User: The target is an MCR_0457 family protein from Moraxellaceae, possibly a single domain, and the binder is a nanobody, with each chain numbered sequentially.

Target: MLQVISEMCPPMLNAKQRTNFAKAYNTELQNLMPTISEPKAAVQYLSTQTDYQQILNDTRQWLLSFPKADNQQMCFELAESGMGE

Starting design: EVQLAESGGGLVEPGGSLRLSCAASGRTDGIEAMGWGRQAPGKQRELVATIFLFGSKMYVDSVKGRFTISRDNAKNTVYLQMNSLKPEDTAVYYCNARWDGFGGDSGESWGQGTQVTVSS

Backbone model:
């Protein structure tokens, strides 16, 4: 899910919001992988695996089943949470 | 394995209210969202509401303004406050949890369901 959000949100954001979004993304990724020393590298490896790609596709379809305005608001809220960091 | 336990269903008059609860137990690490779907007889299961780990909430248009999703401080229990209930809301309501997929686990799990009946 977090990876699908990282694909969907940046095109909806301005440059400042994208910087704050990147901070929020890193925080949430660390929360999901607290024992992994390099979470981004782990995700990069998983992105080459077919079963993980299917999970991302299913999640993408699920998020798209909600109104576009709700998805945009989610992206703004996540970027806003990164402002205080 | 995760276990999702729904409760709070029942019979209610139109315009009434119900509060559903879903407790997650077992392997809850990596859950990024929890929420609710519903299935009326003879229909496909549809999404109702979701709450993300980071606190954002989403609703389908048919329940906006009437239903509110929330979560406890431990983030293991989600609630669906259903107000202004209509006969069209009659369905089995299922708790849903979605994972990040980082551990190779499936991306989604559903509970056993709780019946909500809105009788005109």

How does the design sit?

Advisor: Every structure and binding effect here is computed, not measured. The nanobody lies against a mostly helical surface. Its CDR2 residues Phe52, Phe54 and Met58 cover a greasy patch including target Ile5, Trp62, Phe66 and Met74, while CDR1 and CDR3 approach target Met1 and Leu32. Binder Ser56 hydrogen-bonds to target Glu77, and framework Lys64 forms a salt bridge with target Asp70.

User: With glycine in place of the binder's CDR3 Ser106, is predicted binding stronger or weaker?

Advisor: Neither; about equal. Serine has no steady contact and glycine only grazes target Ile55, so little seems at stake. The starting design remains the current lead.

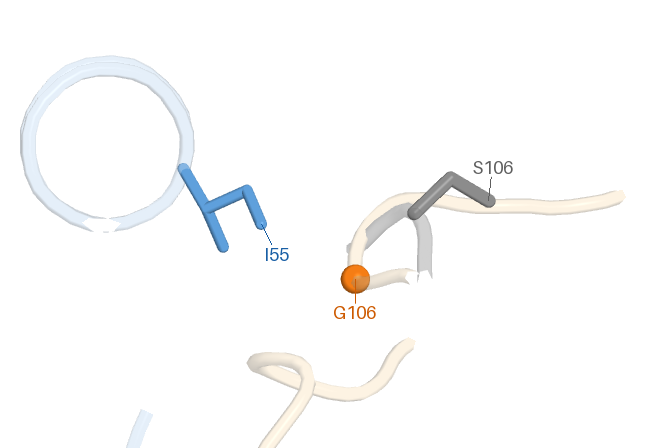
Glycine in place of Ser106 near target Ile55, with the old side chain gray, the new orange and target residues blue. Dashes in these pictures mark polar contacts in a single prediction; a bond that most other predictions lack is treated as absent in the text.

User: What affinity change is expected with asparagine in place of Ser56, in CDR2?

Advisor: A large decrease, so the swap is dropped. Serine rests against target Met74 while bonding to Glu77, and the candidate has no reliable pose. An amide may not reproduce that short hydroxyl's geometry.

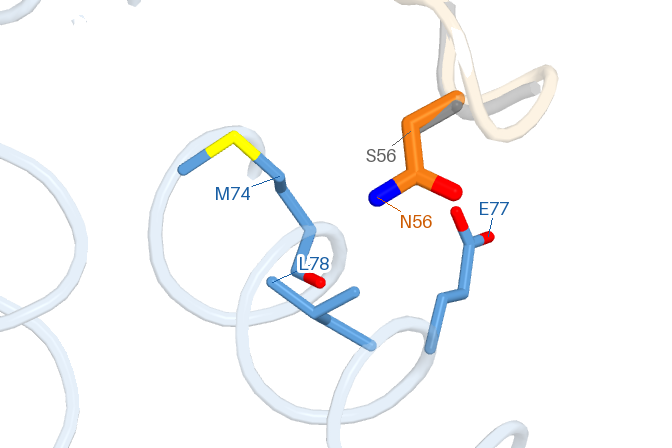
Asparagine in place of Ser56, overlaid on the earlier pose, with target Met74, Glu77 and Leu78.

User: Suppose glycine stands in place of Phe52, in CDR2. Is the binder predicted to be poorer?

Advisor: Yes, far poorer, and the current lead stays. The ring nestles among target Met1, Ile5, Trp62, Leu63 and Met74. Glycine presumably leaves that hydrophobic site empty, and no dependable pose emerges.

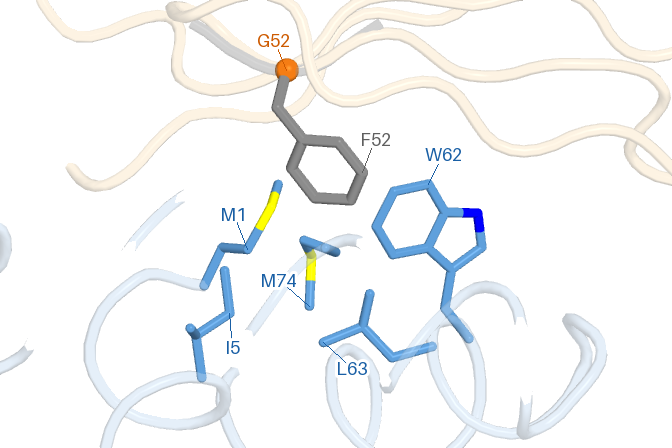
Glycine in place of Phe52, overlaid on the earlier pose, with target Ile5, Trp62 and Met74.

User: Isoleucine in place of Arg98, in CDR3, would impair recognition. True?

Advisor: True, predicted recognition is badly impaired, so arginine stays. It lies against target Met1 and Trp62, whereas the candidate's placement is uncertain. A short, branched side chain may lack the reach to cover the tryptophan.

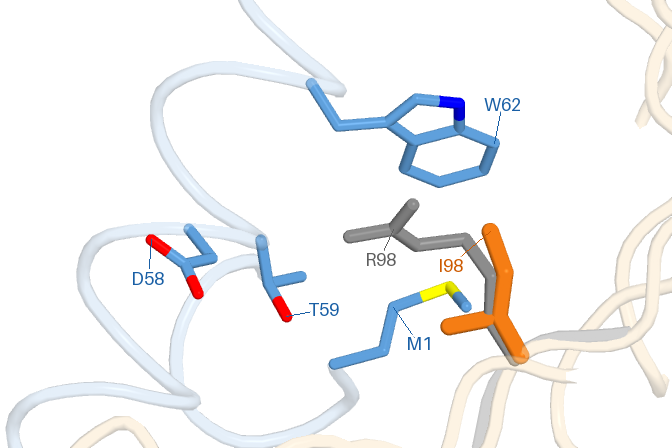
Isoleucine in place of Arg98, overlaid on the earlier pose, with target Met1 and Trp62.

User: Real talk, is alanine in place of CDR2's Phe54 bad news for binding?

Advisor: Yes, predicted binding suffers greatly, and the swap is discarded. Phenylalanine covers target Ile5, Met74 and Leu78. A methyl group probably cannot span them, and the pose becomes unreliable.

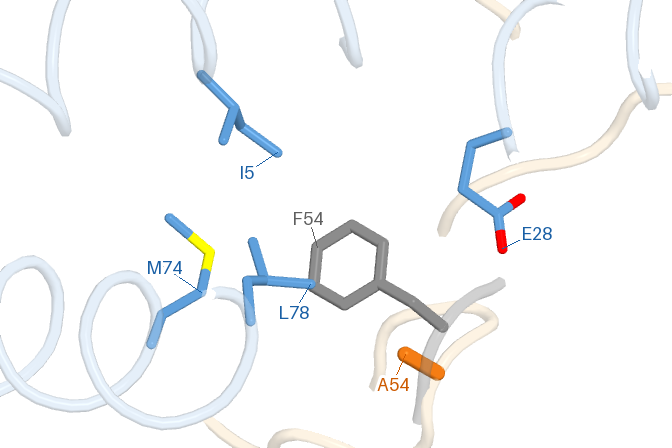
Alanine in place of Phe54, with target Ile5, Met74 and Leu78.

User: And tyrosine in place of Phe52: stronger or weaker?

Advisor: Much weaker in the prediction, with no trustworthy pose, so phenylalanine stays. The added hydroxyl may be crowded, or buried without a partner, among target Ile5, Trp62, Leu63 and Met74. Being aromatic is apparently not enough.

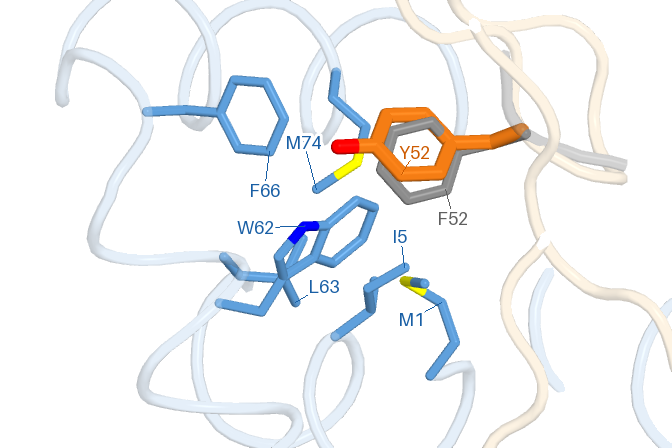
Tyrosine in place of Phe52, with target Ile5, Trp62, Leu63 and Met74.

User: What is the expected affinity change with glycine in place of Ala33, in CDR1?

Advisor: A decrease, leaving the current lead unchanged. Alanine touches target Met1, while the candidate has no settled placement. Losing the methyl could cost both packing and loop stiffness.

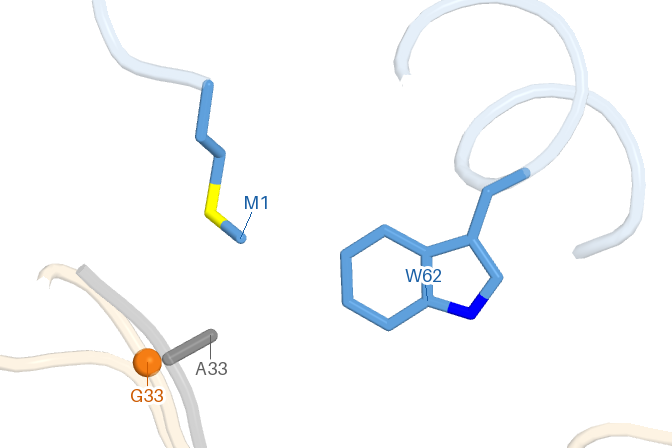
Glycine in place of Ala33, with target Met1 and Trp62.

User: Suppose glycine stands in place of Glu32, in CDR1. Would that make a poorer binder?

Advisor: No, a better one as modelled, and it becomes the current lead. Glutamate bonds to the backbone of target Met1 and Leu2 and touches Leu32; glycine only brushes Met1. However, binder Asp100 now hydrogen-bonds to Met1's backbone and Phe54 reaches target Leu2, though Leu47 leaves Trp62. Clearing this space may let CDR3 engage the start of the target chain.

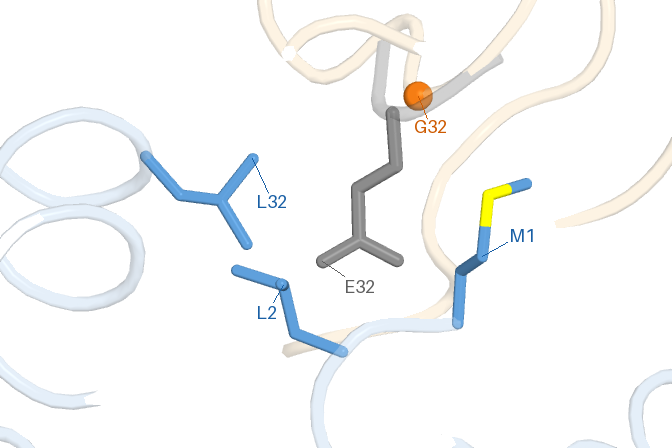
Glycine in place of Glu32, with target Met1, Leu2 and Leu32.

User: Arginine in place of Gly30, also in CDR1, would impair recognition. True?

Advisor: True, according to the prediction, so glycine stays. Either residue only skims target Leu32. Binder Leu47 regains target Trp62 while Arg98 loses Met1, a trade that does not clearly explain the decline.

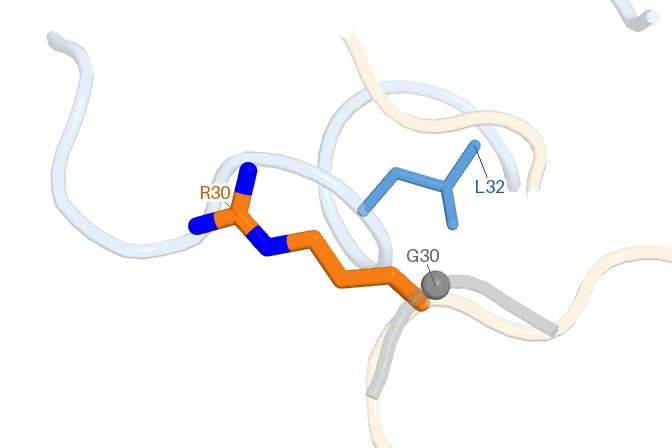
Arginine in place of Gly30, with target Leu32.

User: Take serine in place of CDR2's Leu53, with tyrosines in place of CDR3's Phe102 and Gly103. Bad news?

Advisor: No, good news: predicted binding rises, and this candidate becomes the current lead. Leu53 has no lasting contact, whereas serine hydrogen-bonds to target Glu28. Phe102 lies along target Met33, Ile36, Ala42, Val43 and Leu46; tyrosine keeps Met33 and Val43, meets Leu29, Leu32 and Tyr52, and bonds to Gln3. Gly103 hardly touches anything, but tyrosine there covers target Met33, Pro34 and Ile36 and bonds to Thr35. The new hydroxyls plausibly suit these polar partners, though no single swap can take the credit.

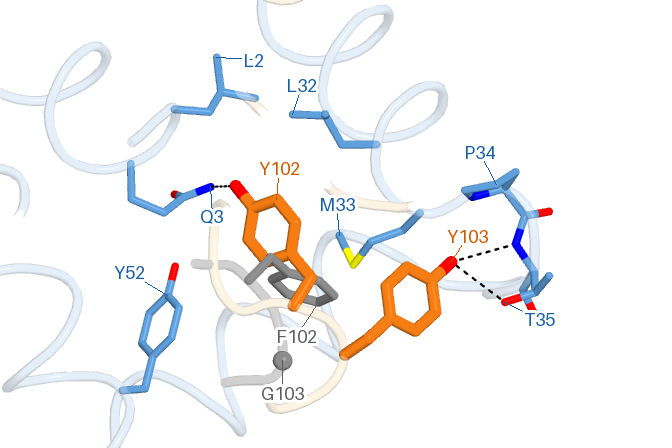
Tyrosines in place of Phe102 and Gly103, with target Gln3, Met33, Pro34, Thr35 and Tyr52.

User: With aspartate in place of the binder's Gly32, stronger or weaker?

Advisor: Predicted to be much weaker, so glycine stays. Aspartate makes firmer contact with target Met1 and Leu32 and bonds to Met1's backbone, but binder Tyr103 loses target Pro34 and its bond to Thr35's backbone. Crowding and charge repulsion near binder Asp100 are possible causes.

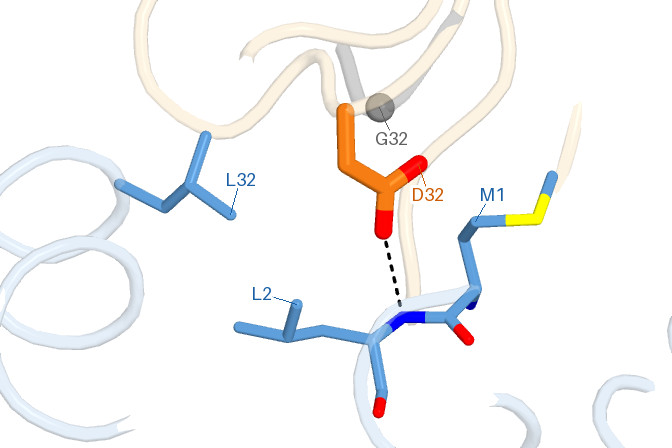
Aspartate in place of Gly32, with target Met1, Leu2 and Leu32.

User: What change is expected from alanines in place of Phe52 and Phe54, plus threonine in place of Tyr102?

Advisor: A large decrease, and none is kept. The rings that meet target Trp62, Met74, Leu78 and Met33 are gone, and no convincing pose remains. The earlier CDR2 truncations suggest those losses could suffice, so threonine's share is unknown.

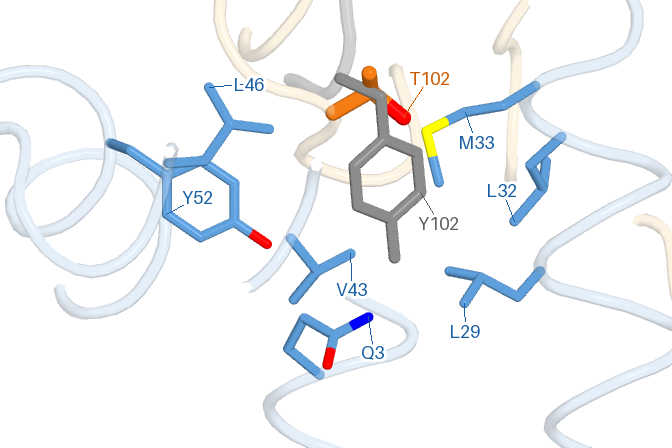
Threonine in place of Tyr102, overlaid on the earlier pose, with target Gln3, Met33 and Tyr52.

User: Suppose glutamate stands in place of Ser53. A poorer binder?

Advisor: Yes, far poorer by prediction, so serine stays. Its hydroxyl bonds to target Glu28, which would likely repel another carboxylate. The candidate cannot be placed reliably.

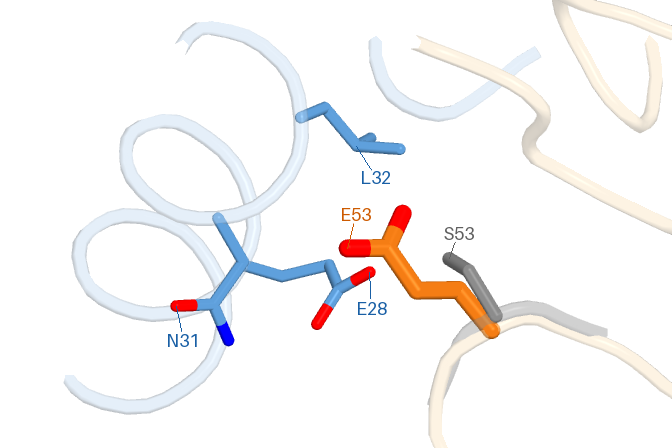
Glutamate in place of Ser53, overlaid on the earlier pose, with target Glu28, Asn31 and Leu32.

User: Glutamate in place of Phe54 would impair recognition. True?

Advisor: True, severely in the model, and the current lead holds. The ring sits against target Ile5, Glu28, Met74 and Leu78, while the candidate's pose is doubtful. Like alanine, glutamate lacks a broad nonpolar face, and it probably brings charge close to Glu28 too.

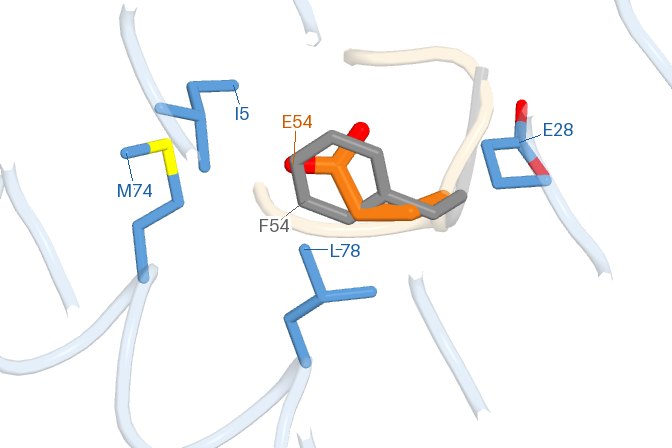
Glutamate in place of Phe54, overlaid on the earlier pose, with target Ile5, Glu28, Met74 and Leu78.

User: Is phenylalanine in place of Ser56 bad news?

Advisor: Yes, computed binding suffers, so it is set aside. The ring touches target Gln73, Met74 and Glu77 but gives up serine's hydrogen bond to Glu77. Since bulky phenylalanine costs less than asparagine, size alone is not the explanation; serine's particular bond may be what counts.

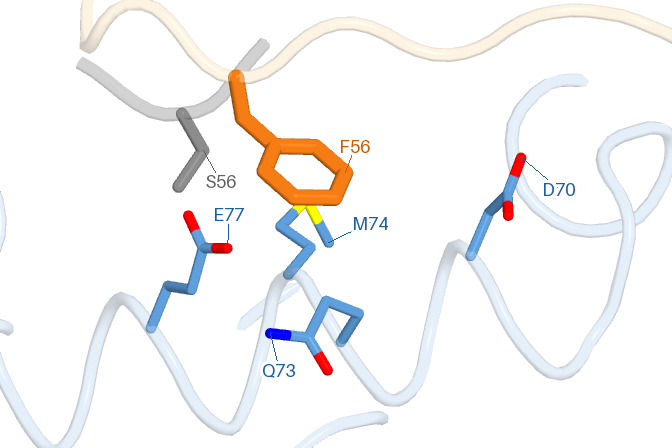
Phenylalanine in place of Ser56, with target Gln73, Met74 and Glu77.

User: Valine in place of Gly32: stronger or weaker?

Advisor: Weaker, as predicted binding goes, and glycine stays. Valine presses more closely on target Met1 and Leu32, but binder Asp29, Gly30 and Ala33 lose contacts, despite gains elsewhere. With glutamate, aspartate and valine all trailing glycine, this position seems to need room or backbone freedom.

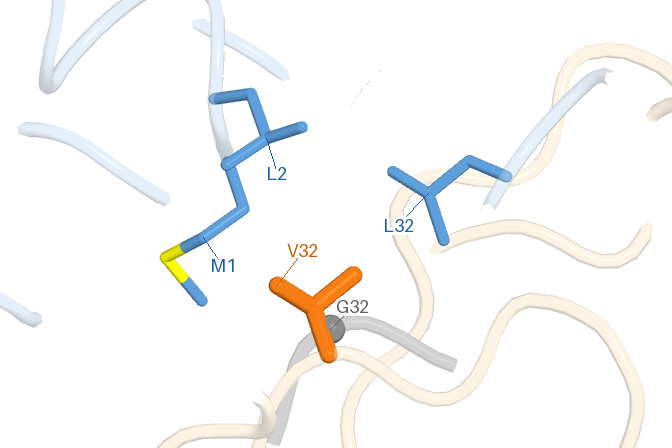
Valine in place of Gly32, with target Met1, Leu2 and Leu32.

User: What is the expected change with glutamate in place of Asp100, in CDR3?

Advisor: An increase, making this the current lead. Both acids bond to the backbone of target Met1 and Leu2, but glutamate also lies against Leu2, Leu29 and Leu32. Its extra methylene probably adds nonpolar contact while preserving the anchor. Binder Tyr59 also gains a backbone bond to target Asp70, and Ala33 moves from Met1 to Trp62, while Asp29 and Gly30 lose contacts.

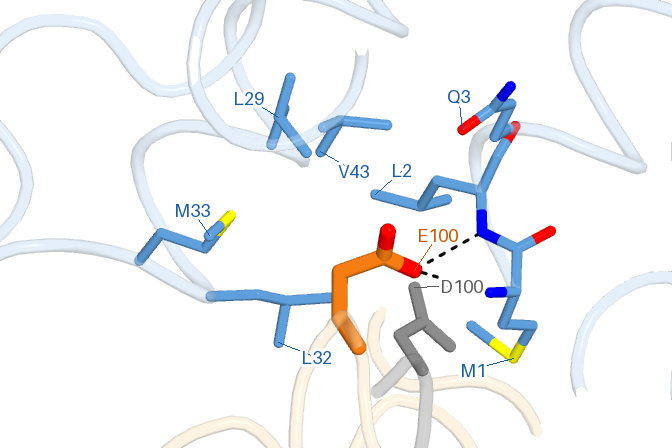
Glutamate in place of Asp100, with target Met1, Leu2, Leu29 and Leu32.

User: Suppose aspartate stands in place of Ile31, in CDR1. Would the binder be poorer?

Advisor: Yes, much poorer in the prediction, so isoleucine stays. It only grazes target Leu32, whereas aspartate bonds to the backbone of Met1 and Leu2, possibly competing with binder Glu100. The pose shifts, separating binder Phe52 from target Ile5 and Ser53 from Glu28.

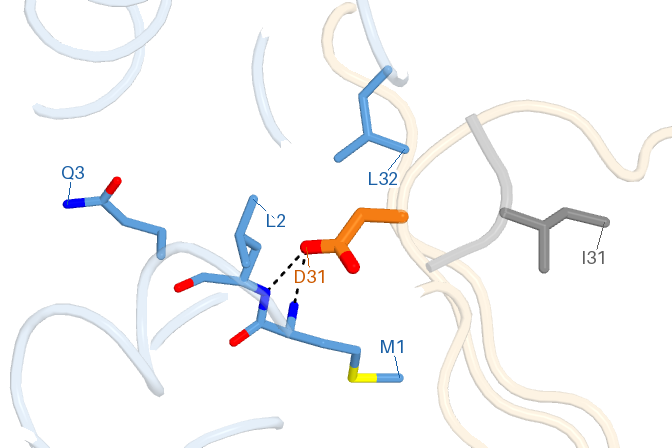
Aspartate in place of Ile31, with target Met1, Leu2 and Leu32.

User: In CDR3, lysine in place of Arg98, glutamate in place of Tyr102 and alanine in place of Gly107 would together impair recognition. True?

Advisor: True, modelled recognition declines, and none is kept. Lysine retains arginine's contact with target Trp62. Tyr102, now touching only target Leu46, gives way to a glutamate that meets Tyr52 and Ile55 and bonds to Met1's backbone. Alanine sits closer against Ile55 than glycine. Binder Ala33 loses Trp62 and Tyr59 loses Asp70. Another acid near Met1 may hurt, but the effects cannot be separated.

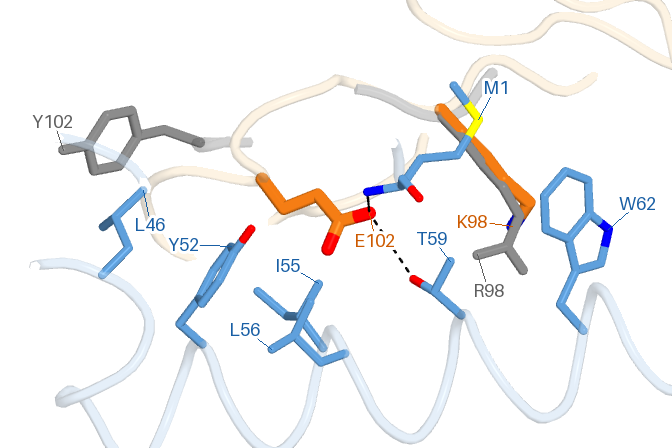
Glutamate in place of Tyr102 and lysine in place of Arg98, with target Met1, Tyr52, Ile55 and Trp62.

User: Which design comes out best overall?

Advisor: The one carrying Gly32, Ser53, Glu100, Tyr102 and Tyr103. It is predicted to bind far better than the start, with a confidently modelled interface, although Tyr103's earlier contacts do not appear in it.

Final design: EVQLAESGGGLVEPGGSLRLSCAASGRTDGIGAMGWGRQAPGKQRELVATIFSFGSKMYVDSVKGRFTISRDNAKNTVYLQMNSLKPEDTAVYYCNARWEGYYGDSGESWGQGTQVTVSS

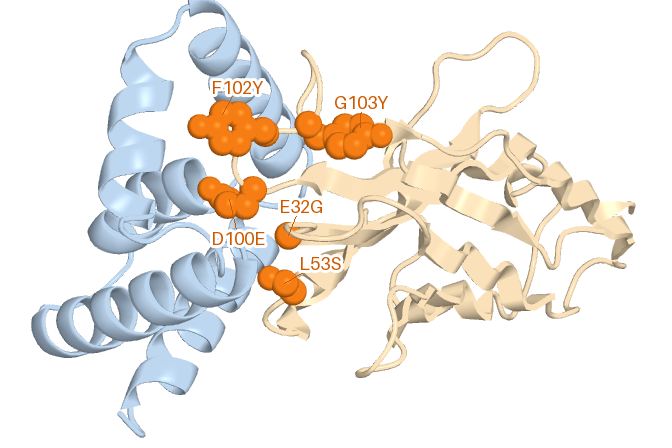
The final complex, with the target pale blue, the binder pale orange and side chains differing from the start as orange spheres.

User: So what does this target want from a binder?

Advisor: The predictions favor phenylalanines at binder positions 52 and 54 over the hydrophobic patch of target Ile5, Trp62, Met74 and Leu78, with Ala33 and Arg98 against Trp62. Binder Leu47, Thr50 and Met58 cover target Phe66 and Lys64 pairs with Asp70, though these are untested. Small hydroxyls at binder positions 53 and 56 suit target Glu28 and Glu77. At the start of the target chain, the favored arrangement is binder Glu100 holding the backbone, with glycine at 32 leaving room.

They disfavor shrinking either phenylalanine, adding a hydroxyl at binder position 52, putting acids at 53 or 54, and crowding extra acids around target Met1, even when those form new hydrogen bonds.